# Shaping a nanobody against a GSKIP domain

The target is a GSKIP domain-containing protein from Brachycera.

Target sequence: MENNVNIHPQDEEIIDWRDEAIAIINDVKPHVSEVFISEKLESNNFHIFLNLRTLENRKCCVKVSGSGFQIAGEEYDTTDALTENPEDVFETPYALLTTISEGYVQSFASKLAERMNALA

Starting nanobody, numbered sequentially along the chain: QVQLQESGGGLVQAGGSLRLSCAASGTIFSINLVGWYRQAPGKERELVASILGESATLYADSVKGRFTISRDNAKNTVYLQMNSLKPEDTAVYYCAVLDLSARRIADFQDYWGQGTQVTVSS

Modelled complex:
């Protein structure tokens, strides 16, 4: 029986990407038409894929990993737009959505302005 | 460490104009939600204007058409142009930023300036 080591040399923190994806989905769901985990694309210890439809009715597939958030495809469950260019990776889902959906930006900004007013 | 510095407040006659500035260090305004809030004596703090990205602006109804929020990304500075000022605009004006760099909304951090006084007299 093999024991788990406390820290893997390549990975100082093991992330359950399904749990992370669910949390991200809950944060952005009010500001998009649809978002859910891709069940057709493989997830592993390093990444997971989300399918997303913007308020403008645009579809995409997003790769989520420790590096960030990247458009993987221009349709659900696709990776044909995925690149190795680090400039195509966003640090947050909010940065990615801000670049592809004006409706998202308006909805999100309105919600956040309400939060800021309440933080007094 | 995030620091916000407001400037441009002062005493002005009704009908006049002021331009408030908010310069930031330790955060990048172009990728965060930035806003101006004000608090008059004995009143609750209220949103005046906010900006996210290039196009998402919000204004309080009481300032629409008179106030304009804008951003200069090269200077990491946000402005509030206040025209047609009225005595009821008298307040301390605060610059605030909500840092959106966390991956979870629950982990967003808010930062506030110390405020700048605007006094509008007749």
């Amino acid at each position: 029986m093999e024991n788990n080591v406390n820290i893997h040399p390549q990975d100082e923190e093991i992330i359950d990407w399904r749990d992370e994806a669910i949390a991200i989905i809950n944060d952005v769901k009010p500001h998009v038409s649809e978002v859910f985990i891709s069940e057709k694309l493989e997830s592993n210890n390093f990444h997971i894929f989300l399918n997303l439809r913007t308020l403008e009715n645009r579809k995409c597939c997003v790769k989520v990993s420790g590096s960030g958030f990247q458009i993987a495809g221009e349709e659900y469950d696709t990776t044909d737009a995925l690149t190795e260019n680090p400039e195509d990776v966003f640090e947050t889902p909010y940065a990615l959505l801000t670049t592809i959906s004006e409706g998202y930006v308006q909805s999100f900004a309105s919600k956040l302005a309400e939060r800021m007013n309440a933080l007094a | 460490q995030v620091q916000l510095q407001e400037s441009g407040g002062g005493l002005v006659q009704a009908g006049g104009s002021l331009r408030l500035s908010c310069a930031a260090s330790g955060t990048i305004f172009s990728i965060n939600l930035v806003g101006w809030y004000r608090q008059a004596p004995g009143k609750e703090r209220e949103l005046v204007a906010s900006i996210l990205g290039e196009s998402a602006t919000l204004y309080a109804d009481s300032v629409k058409g008179r106030f304009t929020i804008s951003r200069d990304n090269a200077k990491n500075t946000v402005y509030l142009q206040m025209n047609s000022l009225k005595p009821e605009d008298t307040a301390v004006y605060y610059c605030a930023v909500l840092d959106l760099s966390a991956r979870r909304i629950a982990d967003f951090q808010d930062y506030w300036g110390q405020g700048t006084q605007v006094t509008v007299s007749s």

Every structure and outcome here comes from computational prediction, and none from an assay.

## Design 1: L58I

The binder's Leu58, in CDR2, rests against target Ser110. The L58I variant shows improved predicted binding and becomes the working design. Ile58 keeps Ser110 and adds target Ala109, so branching closer to the backbone may suit these small helix residues.

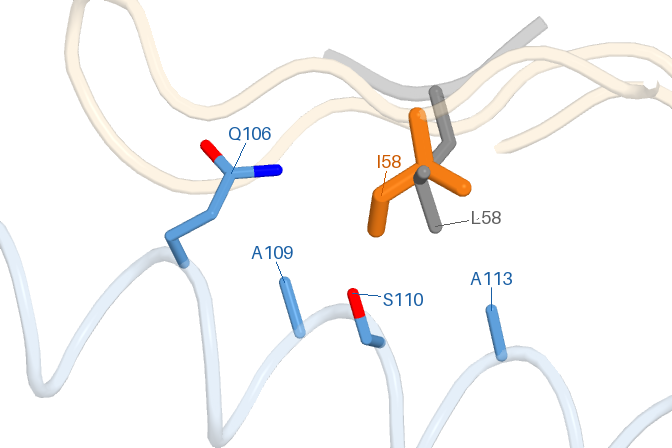
L58I beside target Ala109 and Ser110, with the old side chain gray, the new one orange and target residues blue. Throughout, dashed lines are the polar contacts of just the one model drawn; the text counts only contacts that most of the models share.

## Design 2: I58N + I105P + F108L

Binder Ile58 touches target Ala109 and Ser110. In CDR3, Ile105 hydrogen-bonds through its backbone to target Asp27, Tyr94 and Arg115, while the binder's Phe108 meets target Tyr94, Phe108 and Leu112.

Predicted affinity seems far lower, and no reliable binding arrangement emerges. Proline lacks a backbone NH to donate, which could matter at 105, but any of the replacements might be responsible.

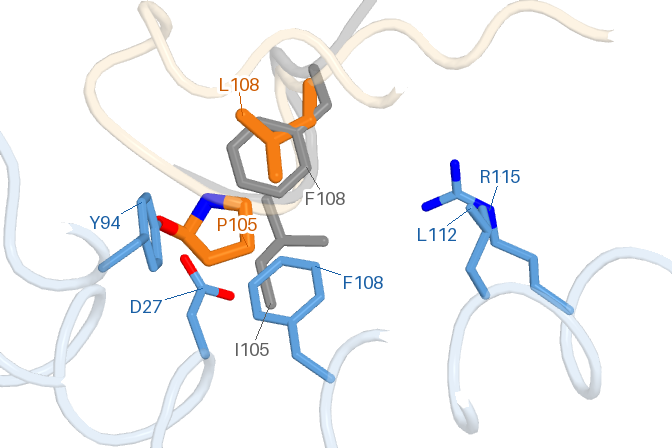
I105P and F108L near target Asp27, Tyr94, Phe108 and Arg115.

## Design 3: L33F + R103I + F108V

The binder's CDR1 Leu33 touches target Ala109 and Leu112. Its CDR3 Arg103 lies against target Phe69 and hydrogen-bonds to the backbone of Ser65 and Gly66, and its Phe108 sits by target Tyr94, Phe108 and Leu112.

The modelled affinity of this trio trails the working design's by a wide margin. The binder shifts, with Phe33 on target Val105 and Ala109, Ile103 only grazing Tyr94, and Val108 without lasting contact. The shorter CDR3 side chains probably fall short of their partners.

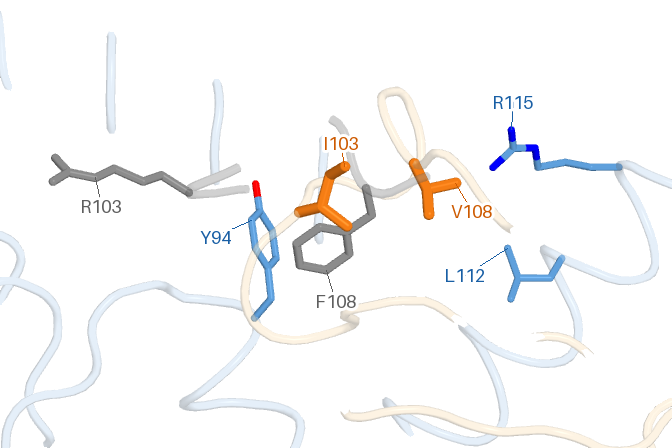
R103I and F108V near target Tyr94, Leu112 and Arg115, with the old binder laid onto the new pose.

## Design 4: L33A + R103W + F108Y

The same binder residues change: Leu33 by target Ala109 and Leu112, Arg103 by Phe69, and Phe108 by Tyr94, Phe108 and Leu112. Introducing these replacements increases predicted affinity, and they carry forward together.

The binder settles into a different position. Trp103 nestles among target Trp17, Ile24, Val64, Phe69, Thr92 and Pro93 and hydrogen-bonds to the Glu91 backbone. Ala33 meets target Met116, and Tyr108 retains target Phe108. An indole ring plausibly suits the largely nonpolar pocket, though the gain belongs to the whole set.

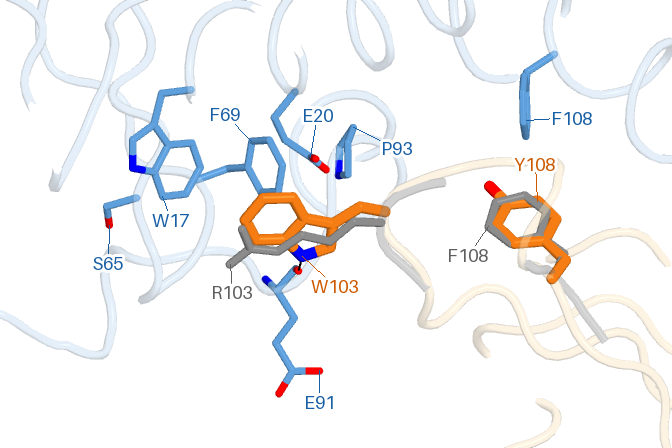
R103W and F108Y with target Trp17, Phe69, Glu91, Pro93 and Phe108.

## Design 5: L100F

The binder's CDR3 Leu100 sits against target Tyr94 and Leu112. With L100F engineered in, the target is expected to find a much looser partner. The complex cannot be modelled with confidence; perhaps a rigid ring fits poorly where leucine does.

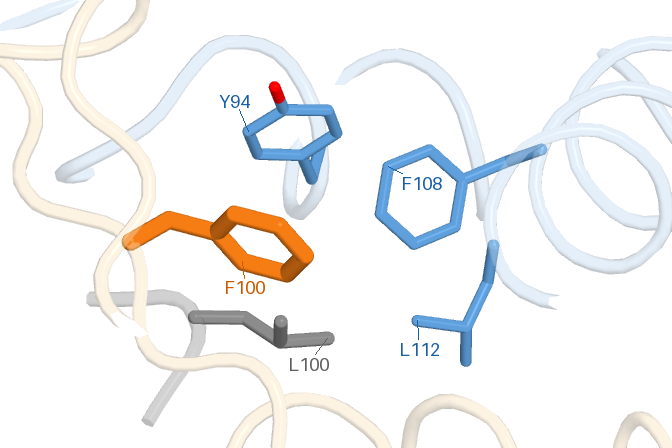
L100F near target Tyr94, Phe108 and Leu112.

## Design 6: I58T + L100A + Y108R

Binder Ile58 now touches target Ala113, Leu100 touches Tyr94 and Leu112, and Tyr108 touches Phe108. Carrying these replacements, the nanobody is predicted to be far weaker than the working design.

Thr58 and Ala100 make no persistent contact, although Arg108 stays on target Phe108 and gains a backbone hydrogen bond to Arg115. Binder Trp103 also loses target Trp17 and Ile24. Reduced hydrophobic packing is a likely cause.

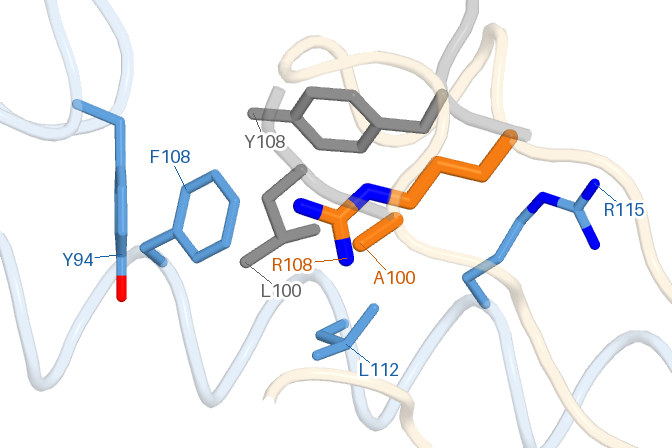
Y108R and L100A near target Tyr94, Phe108, Leu112 and Arg115.

## Design 7: L100I

Binder Leu100, which bridges target Tyr94 and Leu112, becomes its isomer. The L100I variant shows sharply reduced binding in the prediction. Ile100 keeps only Leu112, and binder Trp103 loses target Val64 and its bond to Glu91. With phenylalanine also faring badly, the site appears to need leucine's shape as well as its hydrophobicity.

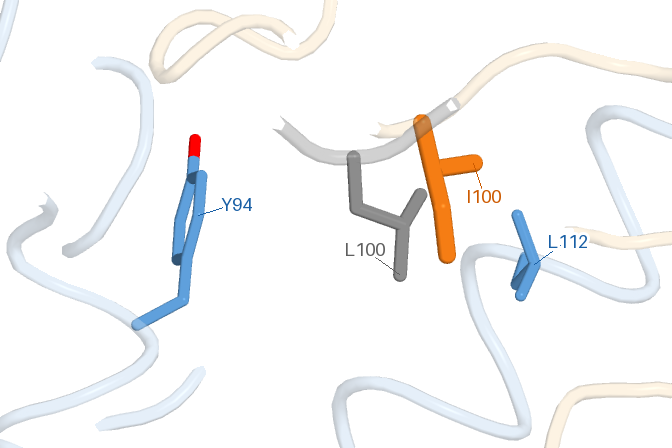
L100I beside target Tyr94 and Leu112.

## Design 8: S55L + L98Y + L100I

In the binder, CDR2 Ser55 has no regular partner, CDR3 Leu98 lies on target Arg115 and Met116, and Leu100 meets Tyr94 and Leu112. Computed affinity appears far below the working design's.

Leu55 reaches target Ala109, and Tyr98 adds Leu112, Leu119 and a hydrogen bond to Arg115. Yet Ile100 again misses Tyr94. Since L100I is costly alone, the other replacements cannot be judged, except that they do not rescue it.

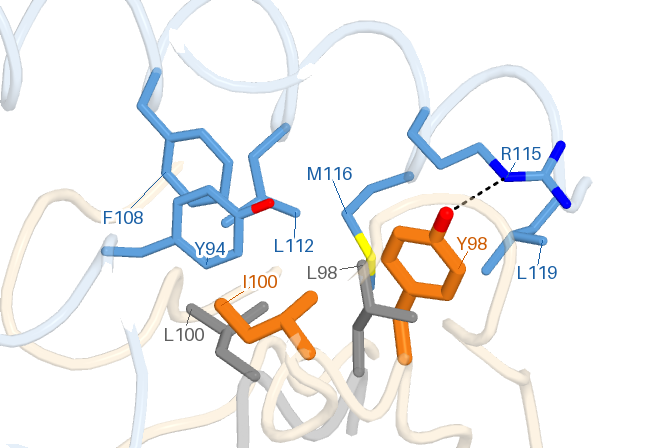
L98Y and L100I with target Tyr94, Leu112, Arg115 and Leu119.

## Design 9: R104K

The binder's CDR3 Arg104 forms a salt bridge with target Asp27 and hydrogen-bonds to the Ala23 backbone. The predicted affinity conferred by R104K falls far short of the working design's, with no trustworthy placement of the binder. Lysine keeps the charge, so arginine's flat guanidinium group, able to bond in several directions, is probably what matters.

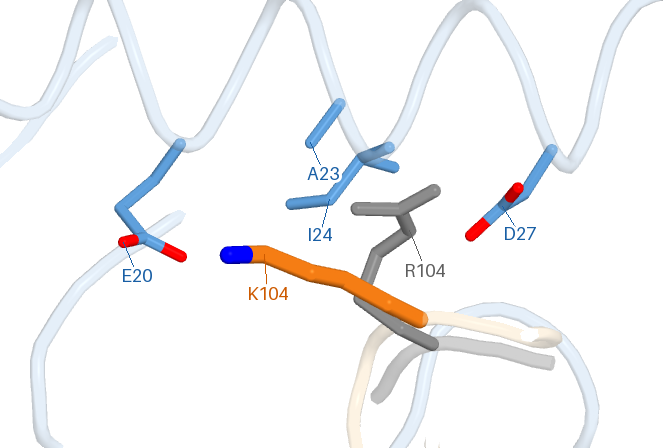
R104K near target Ala23, Ile24 and Asp27.

## Design 10: W103T

Binder Trp103 occupies the pocket around target Trp17, Val64 and Phe69. Introducing W103T greatly decreases modelled affinity. Thr103 touches target Ile24, Phe69 and Pro93 but gives up Trp17, Val64, Thr92 and the Glu91 bond. This isolated change suggests that tryptophan's broad ring is central to the working design.

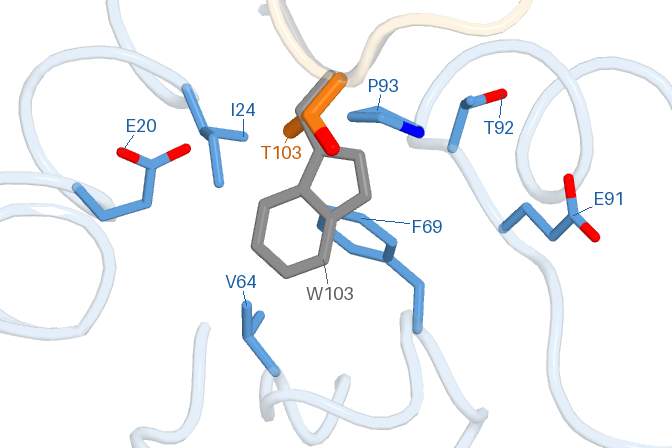
W103T among target Ile24, Val64, Phe69, Glu91 and Pro93.

## Design 11: L98G + S101N + I105L

In the binder's CDR3, Leu98 rests on target Arg115 and Met116, and Ser101 brushes Thr92. Ile105 contacts target Asp27, Phe108 and Lys111, with backbone bonds to Asp27 and Arg115.

With these replacements, the target should find a far looser partner, according to the prediction. No dependable complex results. Glycine removes packing and may loosen the loop, but the individual effects remain unknown.

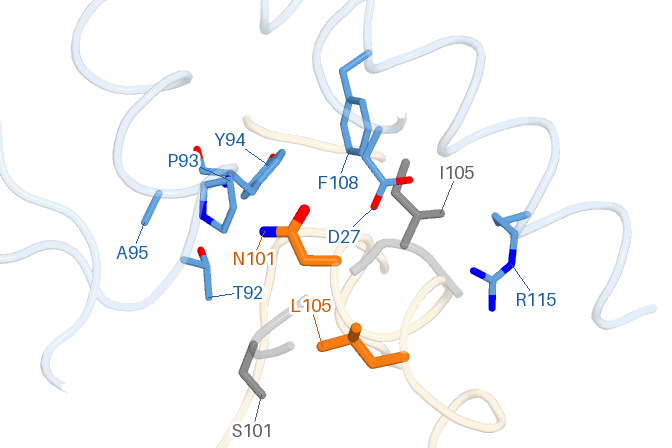
I105L and S101N near target Asp27, Thr92 and Phe108, with the variant laid onto the earlier design's pose.

## Design 12: E54L

The binder's CDR2 Glu54 has no consistent target contact. Carrying E54L, the nanobody is predicted to bind more strongly, and it becomes the working design. Leu54 leans on target Thr98 while its backbone hydrogen-bonds to Tyr94. An uncharged side chain probably settles against this helix more readily than a carboxylate that prefers water.

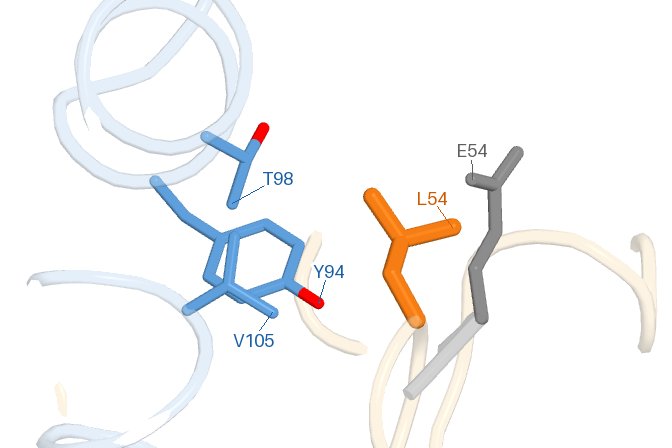
E54L beside target Tyr94, Thr98 and Val105.

## Design 13: S50R

The binder's CDR2 Ser50 only skims target Met116. The S50R variant shows greatly reduced predicted binding. Arg50 reaches target Ala113 and Met116, but binder Leu47 loses Met116 and Asn117, and Leu52 loses Ala113. The long, charged side chain seems to crowd its neighbors off the helix.

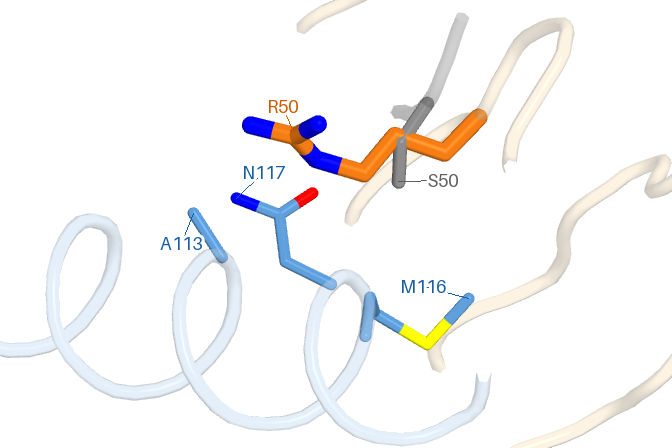
S50R near target Ala113, Met116 and Asn117.

## Design 14: A33F + L54G + W103R

Binder Ala33 touches target Met116, Leu54 touches Thr98, and Trp103 fills the pocket by Trp17 and Phe69. The variant's computed affinity looks much lower than the working design's.

Phe33 spreads over target Leu112, Ala113 and Met116, Gly54 disengages, and Arg103 returns to Phe69 and the Ser65 and Gly66 backbone. The binder shifts, and its framework Tyr37 leaves target Leu119 and Ala120. An underfilled pocket may contribute, alongside the other changes.

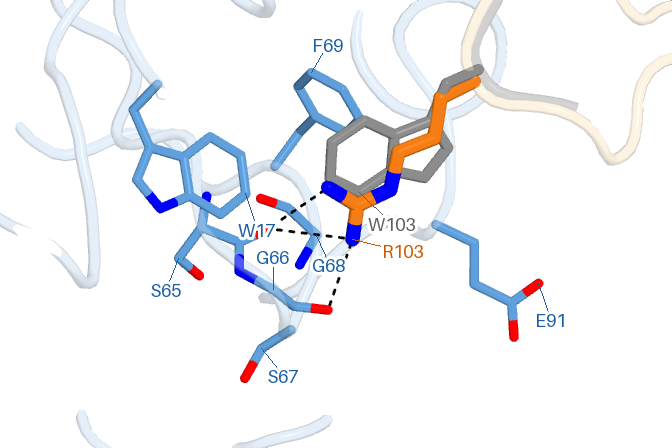
W103R near target Trp17, Ser65, Gly66 and Phe69.

## Design 15: A33L + W103R + Y108F

This reverses Design 4, replacing binder Ala33 on target Met116, Trp103 in the Phe69 pocket and Tyr108 on target Phe108. The expected affinity lags far behind the working design's.

Much of the early arrangement returns: Leu33 meets target Ala109 and Leu112, Arg103 bonds to the Ser65, Gly66 and Glu91 backbone, and binder Phe108 regains Tyr94 and Leu112. Tyr37 again leaves target Leu119 and Ala120. The reversal supports the Design 4 replacements as a set.

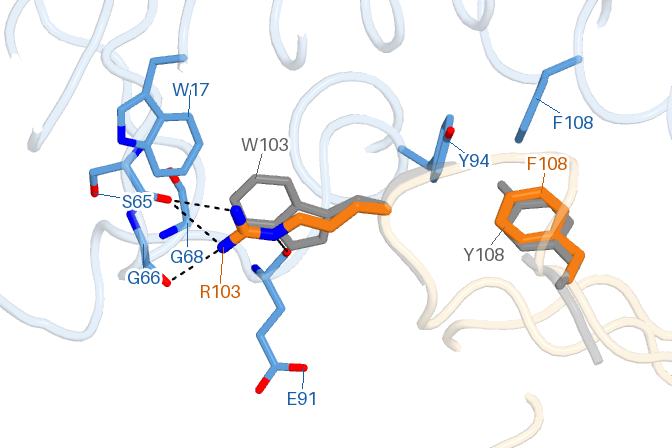
W103R and Y108F with target Ser65, Gly66, Glu91, Tyr94 and Phe108.

## Design 16: G53L

The binder's CDR2 Gly53 lightly touches target Tyr94 and Leu112. Introducing G53L lowers predicted affinity steeply. Leu53 contacts target Tyr94 and Thr98, but binder Leu54 loses Thr98 and Leu52 loses Ala113. The added bulk probably displaces useful packing, or the loop may need glycine's flexibility.

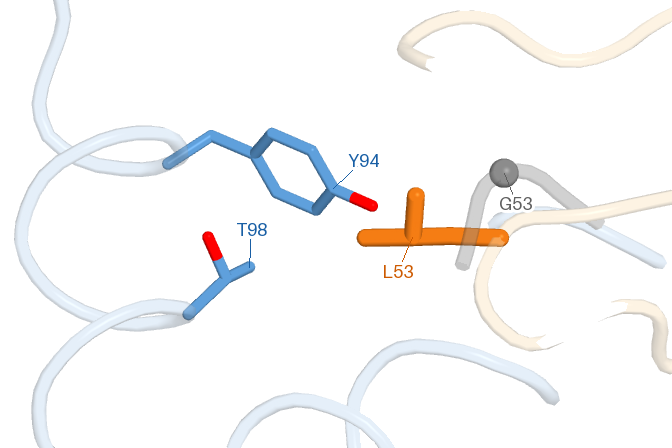
G53L beside target Tyr94 and Thr98.

## Design 17: I31V

The binder's CDR1 Ile31 just grazes target Tyr94. With I31V engineered in, the target is predicted to find an essentially unchanged partner, so the working design keeps Ile31. Val31 is equally peripheral, which likely explains the tolerance.

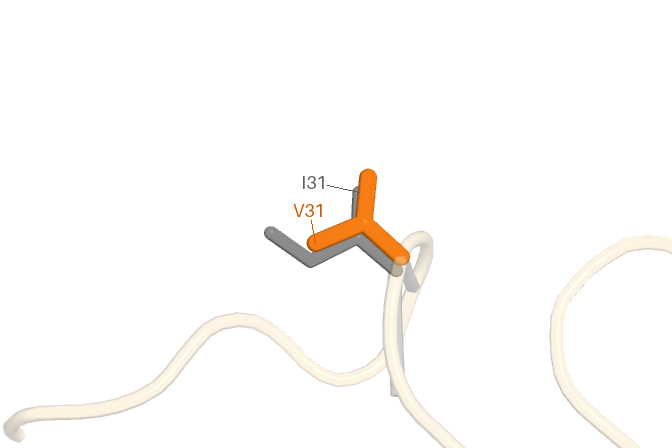
I31V, with no target residue close enough to be drawn.

## The final design

The best design is Design 12, carrying L33A + E54L + L58I + R103W + F108Y. Its interface is modelled with confidence, and it is predicted to bind far better than the starting nanobody.

Final sequence: QVQLQESGGGLVQAGGSLRLSCAASGTIFSINAVGWYRQAPGKERELVASILGLSATIYADSVKGRFTISRDNAKNTVYLQMNSLKPEDTAVYYCAVLDLSAWRIADYQDYWGQGTQVTVSS

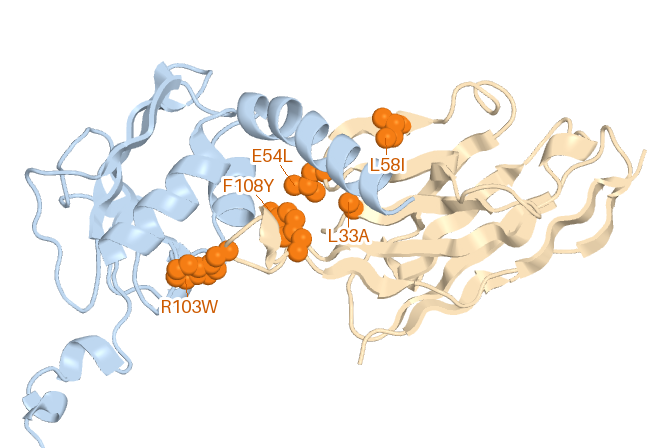
The final complex, with the target pale blue, the binder pale orange and side chains that differ from the start as orange spheres.

## What this target wants

The predictions favor an interface anchored by the binder's CDR3. Position 103 calls for tryptophan in the target pocket around Trp17, Ile24, Val64 and Phe69, position 104 for arginine against Asp27 and Ala23, and position 100 for leucine across Tyr94 and Leu112. Binder Leu98, Ile105 and Tyr108 add packing along the target helix from Phe108 to Met116, though none is changed alone.

Around that core, the predictions favor nonpolar binder residues: Leu54 on target Thr98, Ile58 on Ala113, and a small Ala33, in combination with Trp103 and Tyr108, on Met116. The binder's framework Tyr37 and Leu47 cover the end of that target helix.

They disfavor bulk at binder positions 50 and 53, shrinking Trp103, and even conservative swaps at 100 and 104. A new contact appears to be worth little if it pushes established ones away.